Nanobody variants against the translation factor SUI1

The target was the protein translation factor SUI1 homolog, a small eukaryotic protein that helps the ribosome select a start codon. The site in question took in helices and their adjoining loops, with a mixture of hydrophobic and charged side chains.

The target sequence was: MVDSDIQIPTSFDPFAEAEITDATGSTKEYVHIRIQQRNGRKSLTTVQGLKKELSYDKILKDLKKALCCNGTVVNDKELGKVIQLQGDQRKNVSTFIVQAGIVKKDQIKVHNF

The binder was a nanobody, numbered sequentially along its chain, and it began as: QVQLQESGGGLVQPGSSLRLSCAASGFTFSSFNMHWVRQAPGKGPEWVSSISGSGGTINYATSVKGRFSISRDNPSKTLYLQMNSLRPEDSAVYYCARTTPYYYDPSRSDMRYRGQGTQVTVSS

Here is the predicted structure of the unmutated complex.
Amino acid sequence: MVDSDIQIPTSFDPFAEAEITDATGSTKEYVHIRIQQRNGRKSLTTVQGLKKELSYDKILKDLKKALCCNGTVVNDKELGKVIQLQGDQRKNVSTFIVQAGIVKKDQIKVHNF
Amino acid sequence: QVQLQESGGGLVQPGSSLRLSCAASGFTFSSFNMHWVRQAPGKGPEWVSSISGSGGTINYATSVKGRFSISRDNPSKTLYLQMNSLRPEDSAVYYCARTTPYYYDPSRSDMRYRGQGTQVTVSS
């Protein structure tokens, strides 16, 4: 198979795409961006709801580089994988994931305190 | 607003050449893998070629290898398909599409194409 940077799609069918979208899109899953105030004054930004098929490690690596912040991926039994970023990164991470083609802007909910 | 606009199609004789263009706007063009897909009347879409964001990795469908050449110009945000030695079976609407490189399994990528496509007709 081709290398990890580019892949040849084995099938590309608009009807198959619509069926896949209906299966996942009919429930309208949102990406939730939240801020958490922690003891001692540091804030954390969390990103919840990204698709399981995404490479969270690559996204986190590029986020940390682009936003110049620390971060980690945690596994939550109920919420799945959640990206945590140090500081108030709500606007920055929202802009990044839209520009990277990871989610559409209308599928993001940014929550305040 | 993500926009992709294909152009350069036409009616040509077998053995002719055409160069297709796809103008991109509304996104960081160099960050996305780009693809050409074609669809002939009454057929499903057929993948034609792919090129990585940097241009460093290129792949072709067996049916076009050696005749078609994909390229991109990242400063001008333009994708190209040079089609040589055209055959009647190359007749189709040609679409350009982008994919994000953040999927583990590329077959699970949210592949979309923008624009209305450009018609290529090769008649004997």

Every structure and every change in binding came from a computer prediction, with nothing measured at the bench. Each trial was built on the best design up to that point, which we will call the reference, and compared with it. Replacements were always in the binder, whose three variable loops are called CDR1, CDR2 and CDR3.

Trial 1. We begin in CDR3, with glutamate in place of Ser109. The starting design could not be placed reliably on the target, so the serine had no known partners. The variant came out behind in the prediction. Its position was uncertain too, leaving no structural explanation, and the start remained the reference.

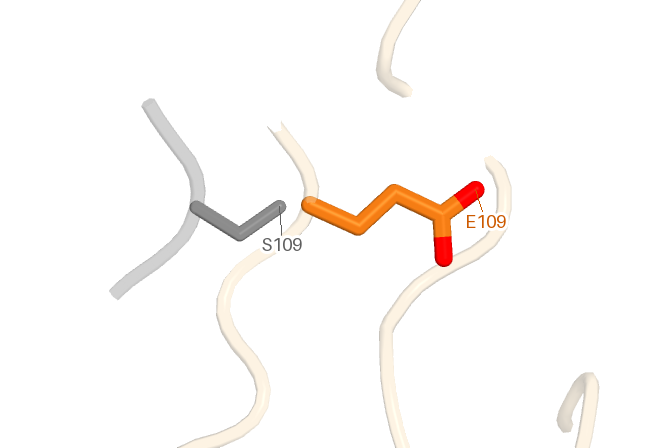
Glutamate in place of Ser109, with the old side chain gray and the new one orange; target residues, blue in close-ups, were too distant to draw here. Here and below, any dashes link polar atoms that lie close in one sampled model; the text follows the consensus of the predictions, so the two can differ.

Trial 2. This trial reached all three loops, with serine in place of Asn33 in CDR1, leucine in place of Ile51 in CDR2 and proline in place of Tyr113 in CDR3. None of the old residues had assignable contacts. Predicted affinity fell. With no dependable model of either complex, the loss could not be traced to any one replacement, and all were dropped.

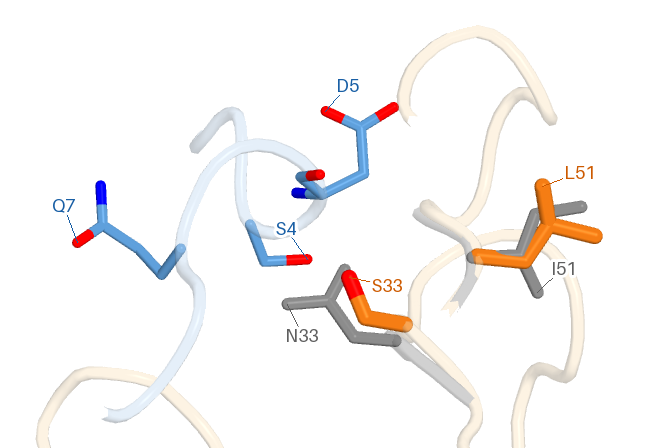
Serine in place of Asn33 and leucine in place of Ile51, superimposed near target Ser4, Asp5 and Gln7.

Trial 3. Next came aspartate in place of Ser50 in CDR2 and asparagine in place of Tyr104 in CDR3, again with no known contacts to go on. The predicted effect was negative. The binder still had no settled position, so the cause stayed open and the reference stood.

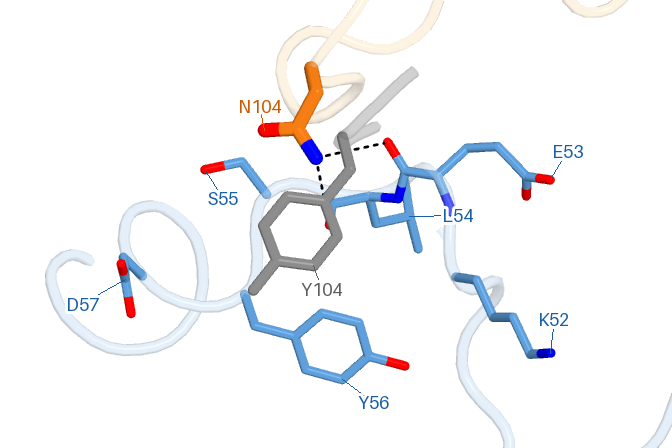
Asparagine in place of Tyr104, beside the target stretch from Lys52 to Asp57.

Trial 4. Here CDR3 received isoleucine in place of Arg108, whose partners were likewise unknown. The modelled interaction got stronger, and this variant became the reference. The binder now took up a definite position, with Ile108 resting against target Glu53. Arginine might seem the natural partner for a glutamate, so charge pairing did not explain the gain. Perhaps a compact, branched hydrophobic side chain helped the loop settle where a long, charged one had not.

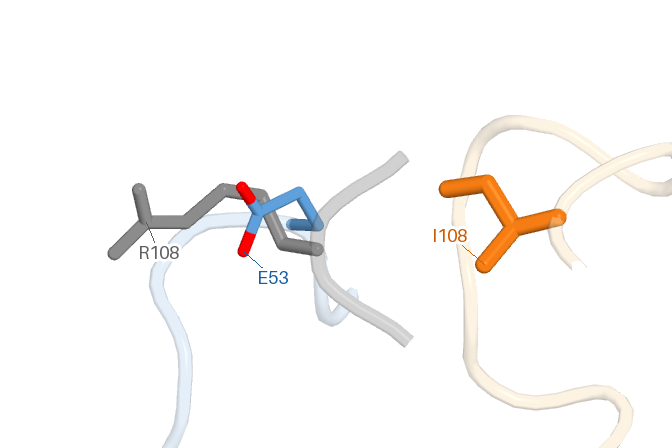
Isoleucine in place of Arg108, superimposed beside target Glu53.

Trial 5. Further along CDR3, leucine went in place of Met111 and isoleucine in place of Tyr113. The methionine had lain against target Pro14 and Phe15, while the tyrosine had touched target Gly101 and Lys104 and hydrogen-bonded to the backbone of target Val103. Predicted affinity fell sharply, and the pair was discarded. The variant had no reliable placement. Branched side chains may have fitted poorly, and isoleucine had no hydroxyl to offer, but the two effects could not be separated.

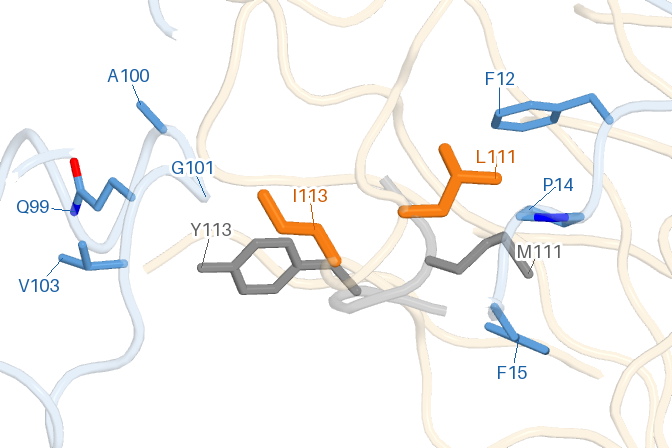
Leucine in place of Met111 and isoleucine in place of Tyr113, with target Pro14, Phe15, Gly101 and Val103.

Trial 6. This variant carried threonine in place of Tyr103 and leucine in place of Arg112, both in CDR3. The tyrosine had packed against target Glu53 and Leu54. The arginine had touched target Lys104 and hydrogen-bonded to the target's Gln107 and Ile102 backbone, while sitting near the like charge of target Lys51. The variant came out far behind in the prediction and was set aside. No trustworthy complex emerged; losing the aromatic ring at 103 was a plausible cause, though it was not tested alone.

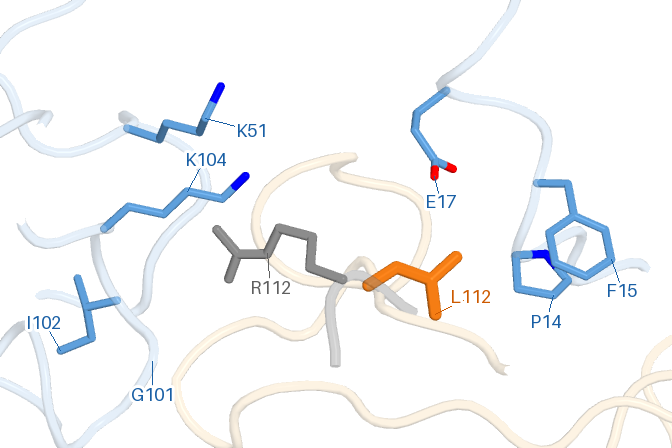
Leucine in place of Arg112, with target residues including Lys51, Ile102 and Lys104.

Trial 7. Now consider arginine in place of Tyr104 and glycine in place of Asp105. The tyrosine had leaned on target Leu54 and Ser55, its backbone hydrogen-bonded to that of target Glu53, whereas the aspartate had no steady partner. The modelled interaction got weaker, so the reference held. Arg104 kept the backbone bond but lost the packing, and Gly105 only grazed target Gln7. The binder shifted, picking up target Ile6 and Phe12, while its Met111 left target Phe15 and its Arg112 lost the bond to target Ile102. Those losses may have outweighed the gains.

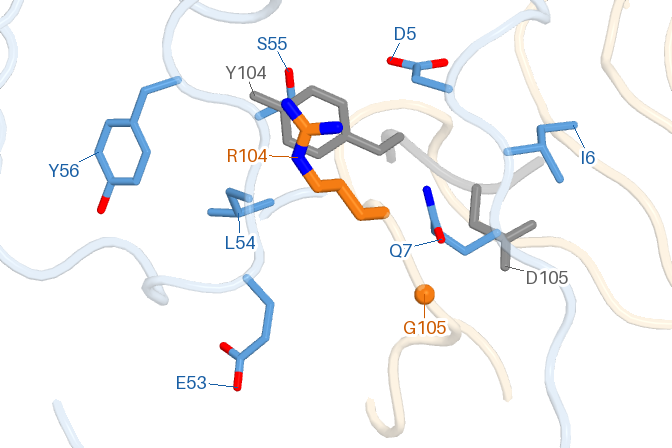
Arginine in place of Tyr104 and glycine in place of Asp105, with target Gln7, Glu53, Leu54 and Ser55.

Trial 8. Earlier in CDR3, asparagine went in place of Thr100 and glutamate in place of Tyr102. The threonine had hydrogen-bonded to the backbone of target Ala100 and touched target Gly101 and Ile102. The tyrosine had nestled among target Lys58, Ile59, Asp62, Ala100 and Ile102, with a hydrogen bond to that aspartate and a main-chain bond to target Ser55. The predicted effect was strongly negative, and neither replacement was kept. The binder's position became uncertain. Glutamate probably suited a partly hydrophobic pocket beside an aspartate poorly, although the asparagine may also have contributed.

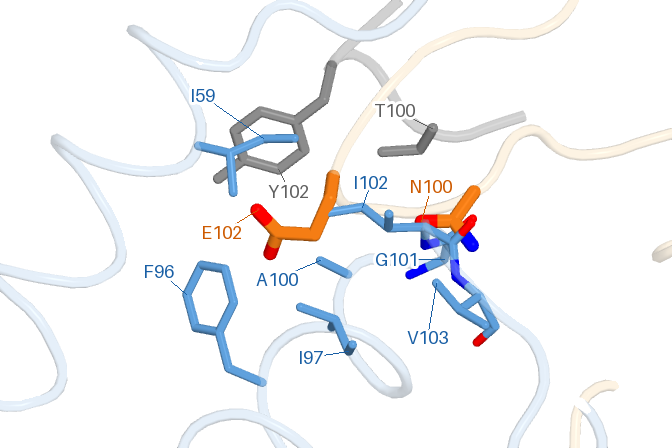
Asparagine in place of Thr100 and glutamate in place of Tyr102, superimposed near target Ile59, Phe96, Ala100 and Ile102.

Trial 9. Proline in place of Tyr104 was the only replacement here, at the residue that had met target Glu53 through its backbone and packed against target Leu54 and Ser55. Predicted affinity fell steeply, and the reference was unchanged. No new contacts could be read with confidence. Proline restricts the backbone and lacks an amide hydrogen, which may have unsettled the loop in the company of these particular neighbours.

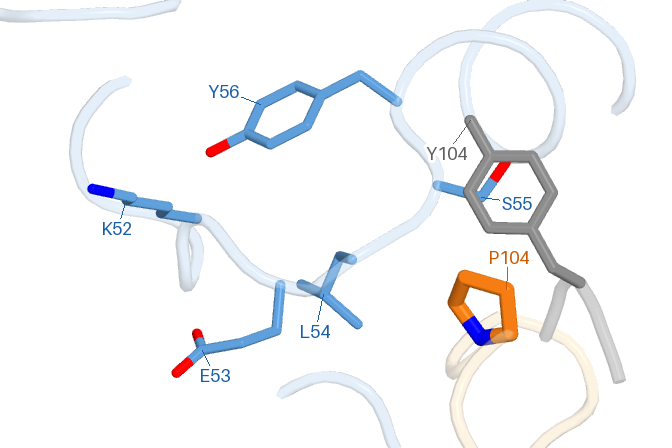
Proline in place of Tyr104, alongside target Lys52 through Tyr56.

Trial 10. This trial paired asparagine in place of Tyr102 with tryptophan in place of Ser107, also in CDR3. The tyrosine had occupied the pocket by target Ile59 and Asp62, and the serine had touched target Ile6. The modelled interaction got much weaker, and the variant was dropped. It had no clear position on the target. Asparagine was probably too small and polar to stand in for the ring, though the bulky tryptophan could also have interfered.

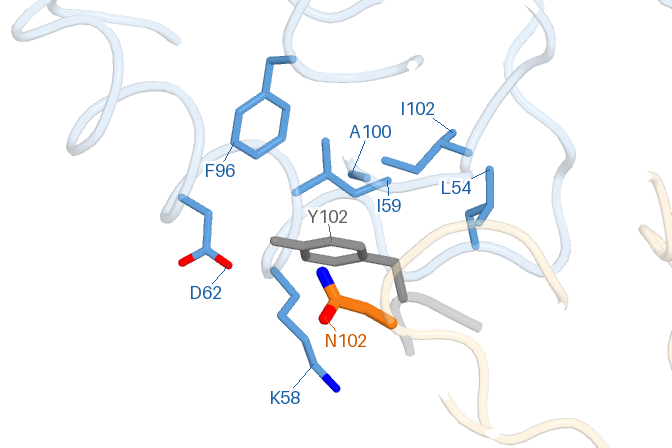
Asparagine in place of Tyr102, superimposed among target Lys58, Ile59, Asp62 and Ile102.

Trial 11. Methionine went in place of Phe32 in CDR1, together with aspartate in place of Ser107. The phenylalanine had covered target Ala100 and Gly101, and the serine had sat against target Ile6. In the prediction this pair came out far behind, and it went no further. The complex could not be modelled reliably. Either the loss of a flat ring or a new charge beside a hydrophobic residue might have been responsible.

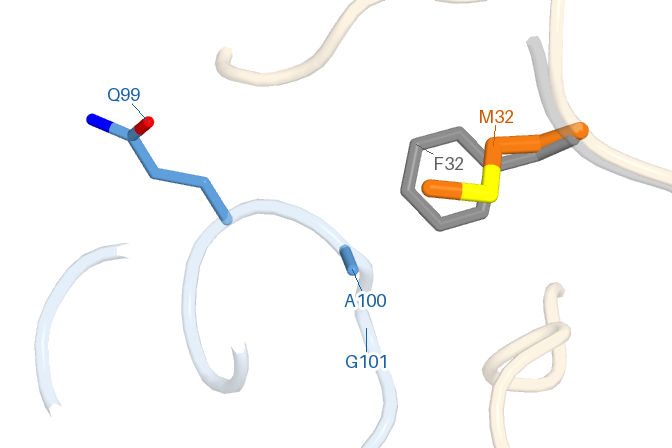
Methionine in place of Phe32, superimposed by target Gln99, Ala100 and Gly101.

Trial 12. CDR3 then took arginine in place of Tyr104, phenylalanine in place of Ser107 and aspartate in place of Ser109. The tyrosine had run along target Glu53 to Ser55, Ser107 had met target Ile6, and Ser109 had just brushed target Phe12. There was a large fall in predicted affinity, so the reference stayed. With the binder's placement in doubt and several changes made at once, no single cause could be identified.

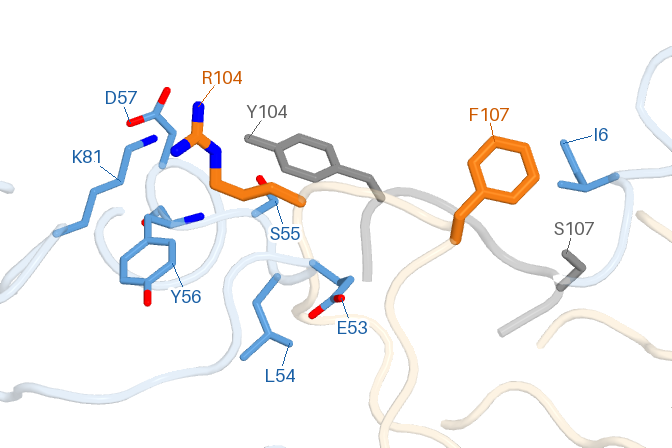
Arginine in place of Tyr104 and phenylalanine in place of Ser107, superimposed near target Ile6, Glu53, Leu54 and Ser55.

Trial 13. Back in CDR1, isoleucine alone went in place of Phe32, the ring lying over target Ala100 and Gly101. The predicted effect was heavily negative, and phenylalanine was retained. The variant found no dependable position. Because this replacement stood alone, it suggested that hydrophobic character was not enough: such small target residues leave the backbone exposed, and a flat ring probably covered it better than a branched chain.

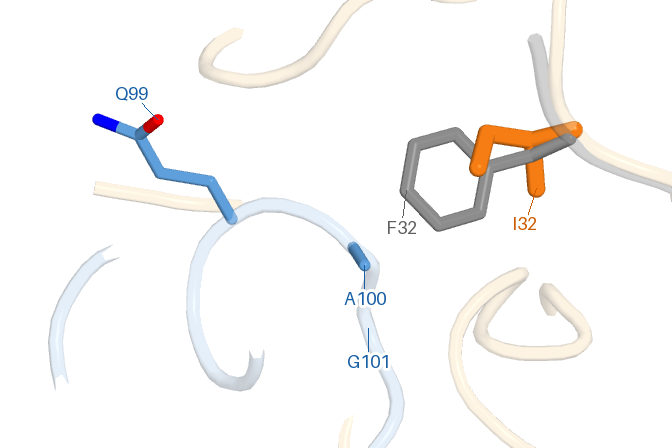
Isoleucine in place of Phe32, superimposed by target Gln99, Ala100 and Gly101.

Trial 14. This variant combined asparagine in place of Tyr102, tryptophan in place of Met111 and lysine in place of Arg112. On the target, the old residues had respectively engaged the pocket by Asp62, the pair Pro14 and Phe15, and the group of Ile102, Lys104 and Gln107. The modelled interaction became far weaker, and the set was rejected. No contacts could be trusted. Loss of the binder's Tyr102 was again a suspect, though again it came with other changes.

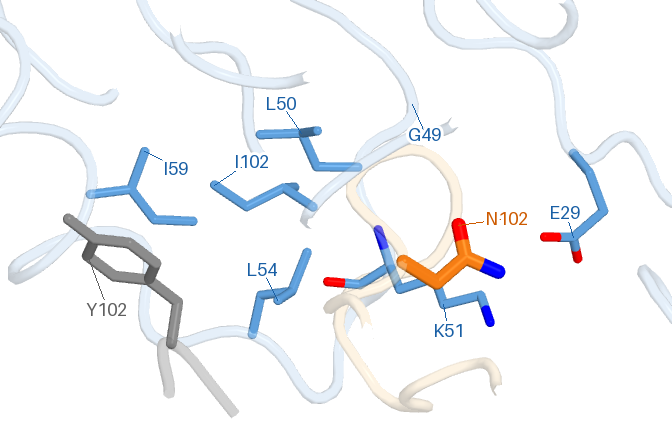
Asparagine in place of Tyr102, superimposed near target Lys51, Leu54, Ile59 and Ile102.

Trial 15. Glycine went in place of Asp110, a CDR3 residue that had only skimmed target Gly101. The variant came out a long way behind in the prediction and was not kept. It lost its defined position, which so slight a contact did not explain. The aspartate may have supported the loop's shape, or glycine may have made the loop too flexible.

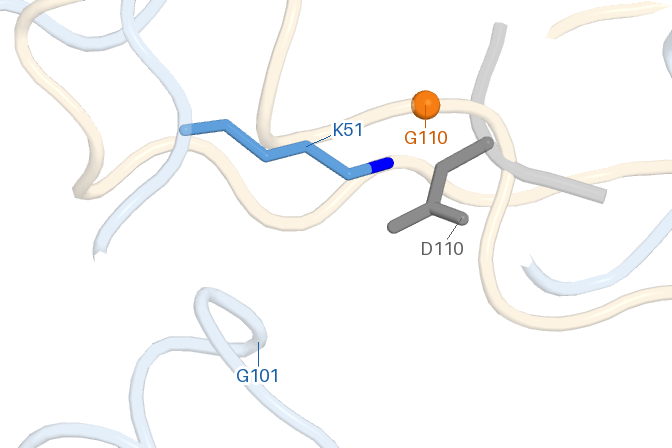
Glycine in place of Asp110, superimposed near target Lys51 and Gly101.

Trial 16. Here we had lysine in place of Tyr104 and aspartate in place of Arg112. The tyrosine had lain along target Glu53 to Ser55, and the arginine had engaged target Ile102, Lys104 and Gln107 while close to target Lys51. Predicted affinity rose, and both replacements entered the reference. The binder's new lysine preserved the tyrosine's backbone bond and packing, while Asp112 made only glancing contact with target Gly101 and Lys104. The binder shifted, so that its Tyr103 gained a hydrogen bond to target Lys51 and its framework residues Gln39 and Pro45 left target Phe15. Relief of repulsion near the target's lysines was a likely reason, although neither replacement was isolated.

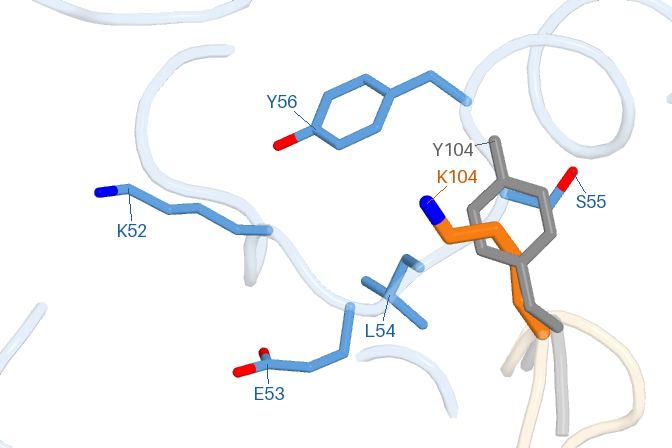
Lysine in place of Tyr104, alongside target Lys52 through Tyr56.

Trial 17. Lysine went in place of both Arg98 and Asp112 in CDR3. Each had lightly touched target Gly101, and the aspartate had also grazed target Lys104. The predicted effect was strongly negative, leaving the trial 16 design as the reference. The variant could not be positioned with confidence. Restoring a positive charge at 112 may have brought back repulsion, but arginine there had allowed a defined complex, so the change at 98 may have mattered too.

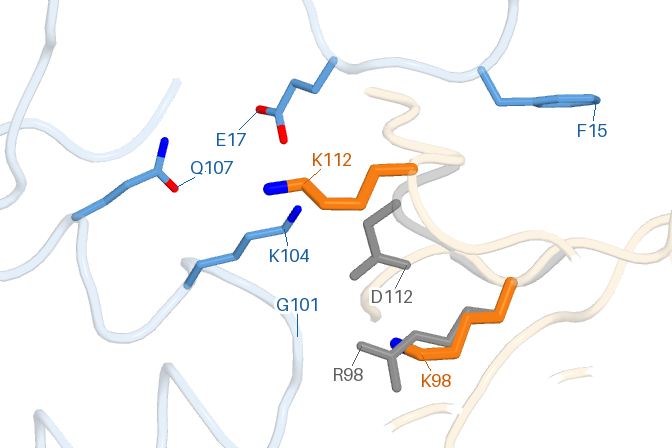
Lysine in place of both Arg98 and Asp112, superimposed near target Gly101, Lys104 and Gln107.

Trial 18. This trial put phenylalanine in place of Tyr103, proline in place of the binder's Lys104 and glutamate in place of Asp105. The tyrosine had hydrogen-bonded to target Lys51 and touched target Glu53 and Leu54. The lysine had held the backbone bond to target Glu53 and packed against target Leu54 and Ser55, while the aspartate had no lasting contact. The variant came out ahead in the prediction and became the reference. Phe103 lay against target Lys51, Glu53 and Leu54, Pro104 merely brushed target Glu53 and Ser55, and Glu105 found no steady partner. The binder's Tyr102 also lost touch with target Ala100. These contacts did not readily explain the gain. Proline may have usefully stiffened this version of the loop, and the contrast with trial 9 suggested that its effect depended on the surrounding sequence.

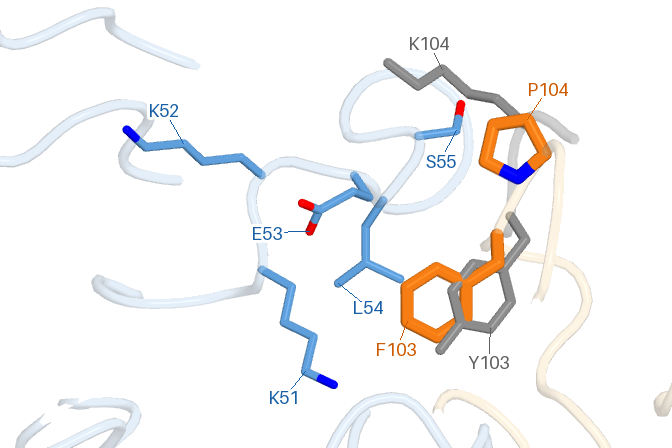
Phenylalanine in place of Tyr103 and proline in place of binder Lys104, with target Lys51 through Ser55.

The trial 18 design was the best overall, far ahead of the start in the prediction. It carried Phe103, Pro104, Glu105, Ile108 and Asp112, and its sequence was: QVQLQESGGGLVQPGSSLRLSCAASGFTFSSFNMHWVRQAPGKGPEWVSSISGSGGTINYATSVKGRFSISRDNPSKTLYLQMNSLRPEDSAVYYCARTTPYFPEPSISDMDYRGQGTQVTVSS

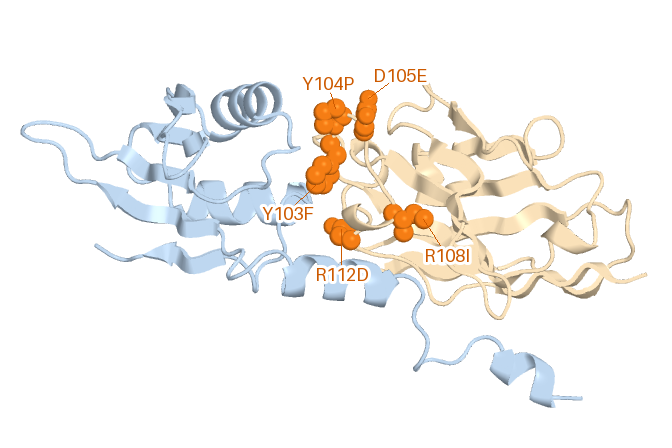
The whole final complex, with the target pale blue, the binder pale orange and the side chains that differed from the start as orange spheres.

So what did this target want from a binder? The predictions favored aromatic rings at several points of a confidently modelled interface. The binder's Tyr102 sat among target Lys58, Ile59, Asp62 and Ile102, hydrogen-bonding to that aspartate and to the backbone of target Ser55. Its Phe103 covered target Lys51, Glu53 and Leu54, and its Tyr113 rested on target Lys104. Its Phe32 lay over target Ala100 and Gly101, where the small, polar Thr100 of the binder added a hydrogen bond to the target backbone.

They also favored a largely hydrophobic cradle for target Phe15, formed by the binder's Val37, Tyr95, Ala97, Met111 and Ile108, the last having first appeared beside target Glu53. Framework Arg114 joined that cradle and made a salt bridge with target Asp13. At binder position 112, the best designs had aspartate, which ended with a backbone hydrogen bond to target Lys104. Binder position 104 accepted quite different side chains, depending on context.

As for what to avoid, single replacements argued against arginine at binder position 108, isoleucine at 32, glycine at 110 and, in the starting background, glutamate at 109. Combined replacements argued, less directly, against giving up the rings at 102, 103 and 113, altering Met111, or placing a positive charge at 112 near the target's lysines.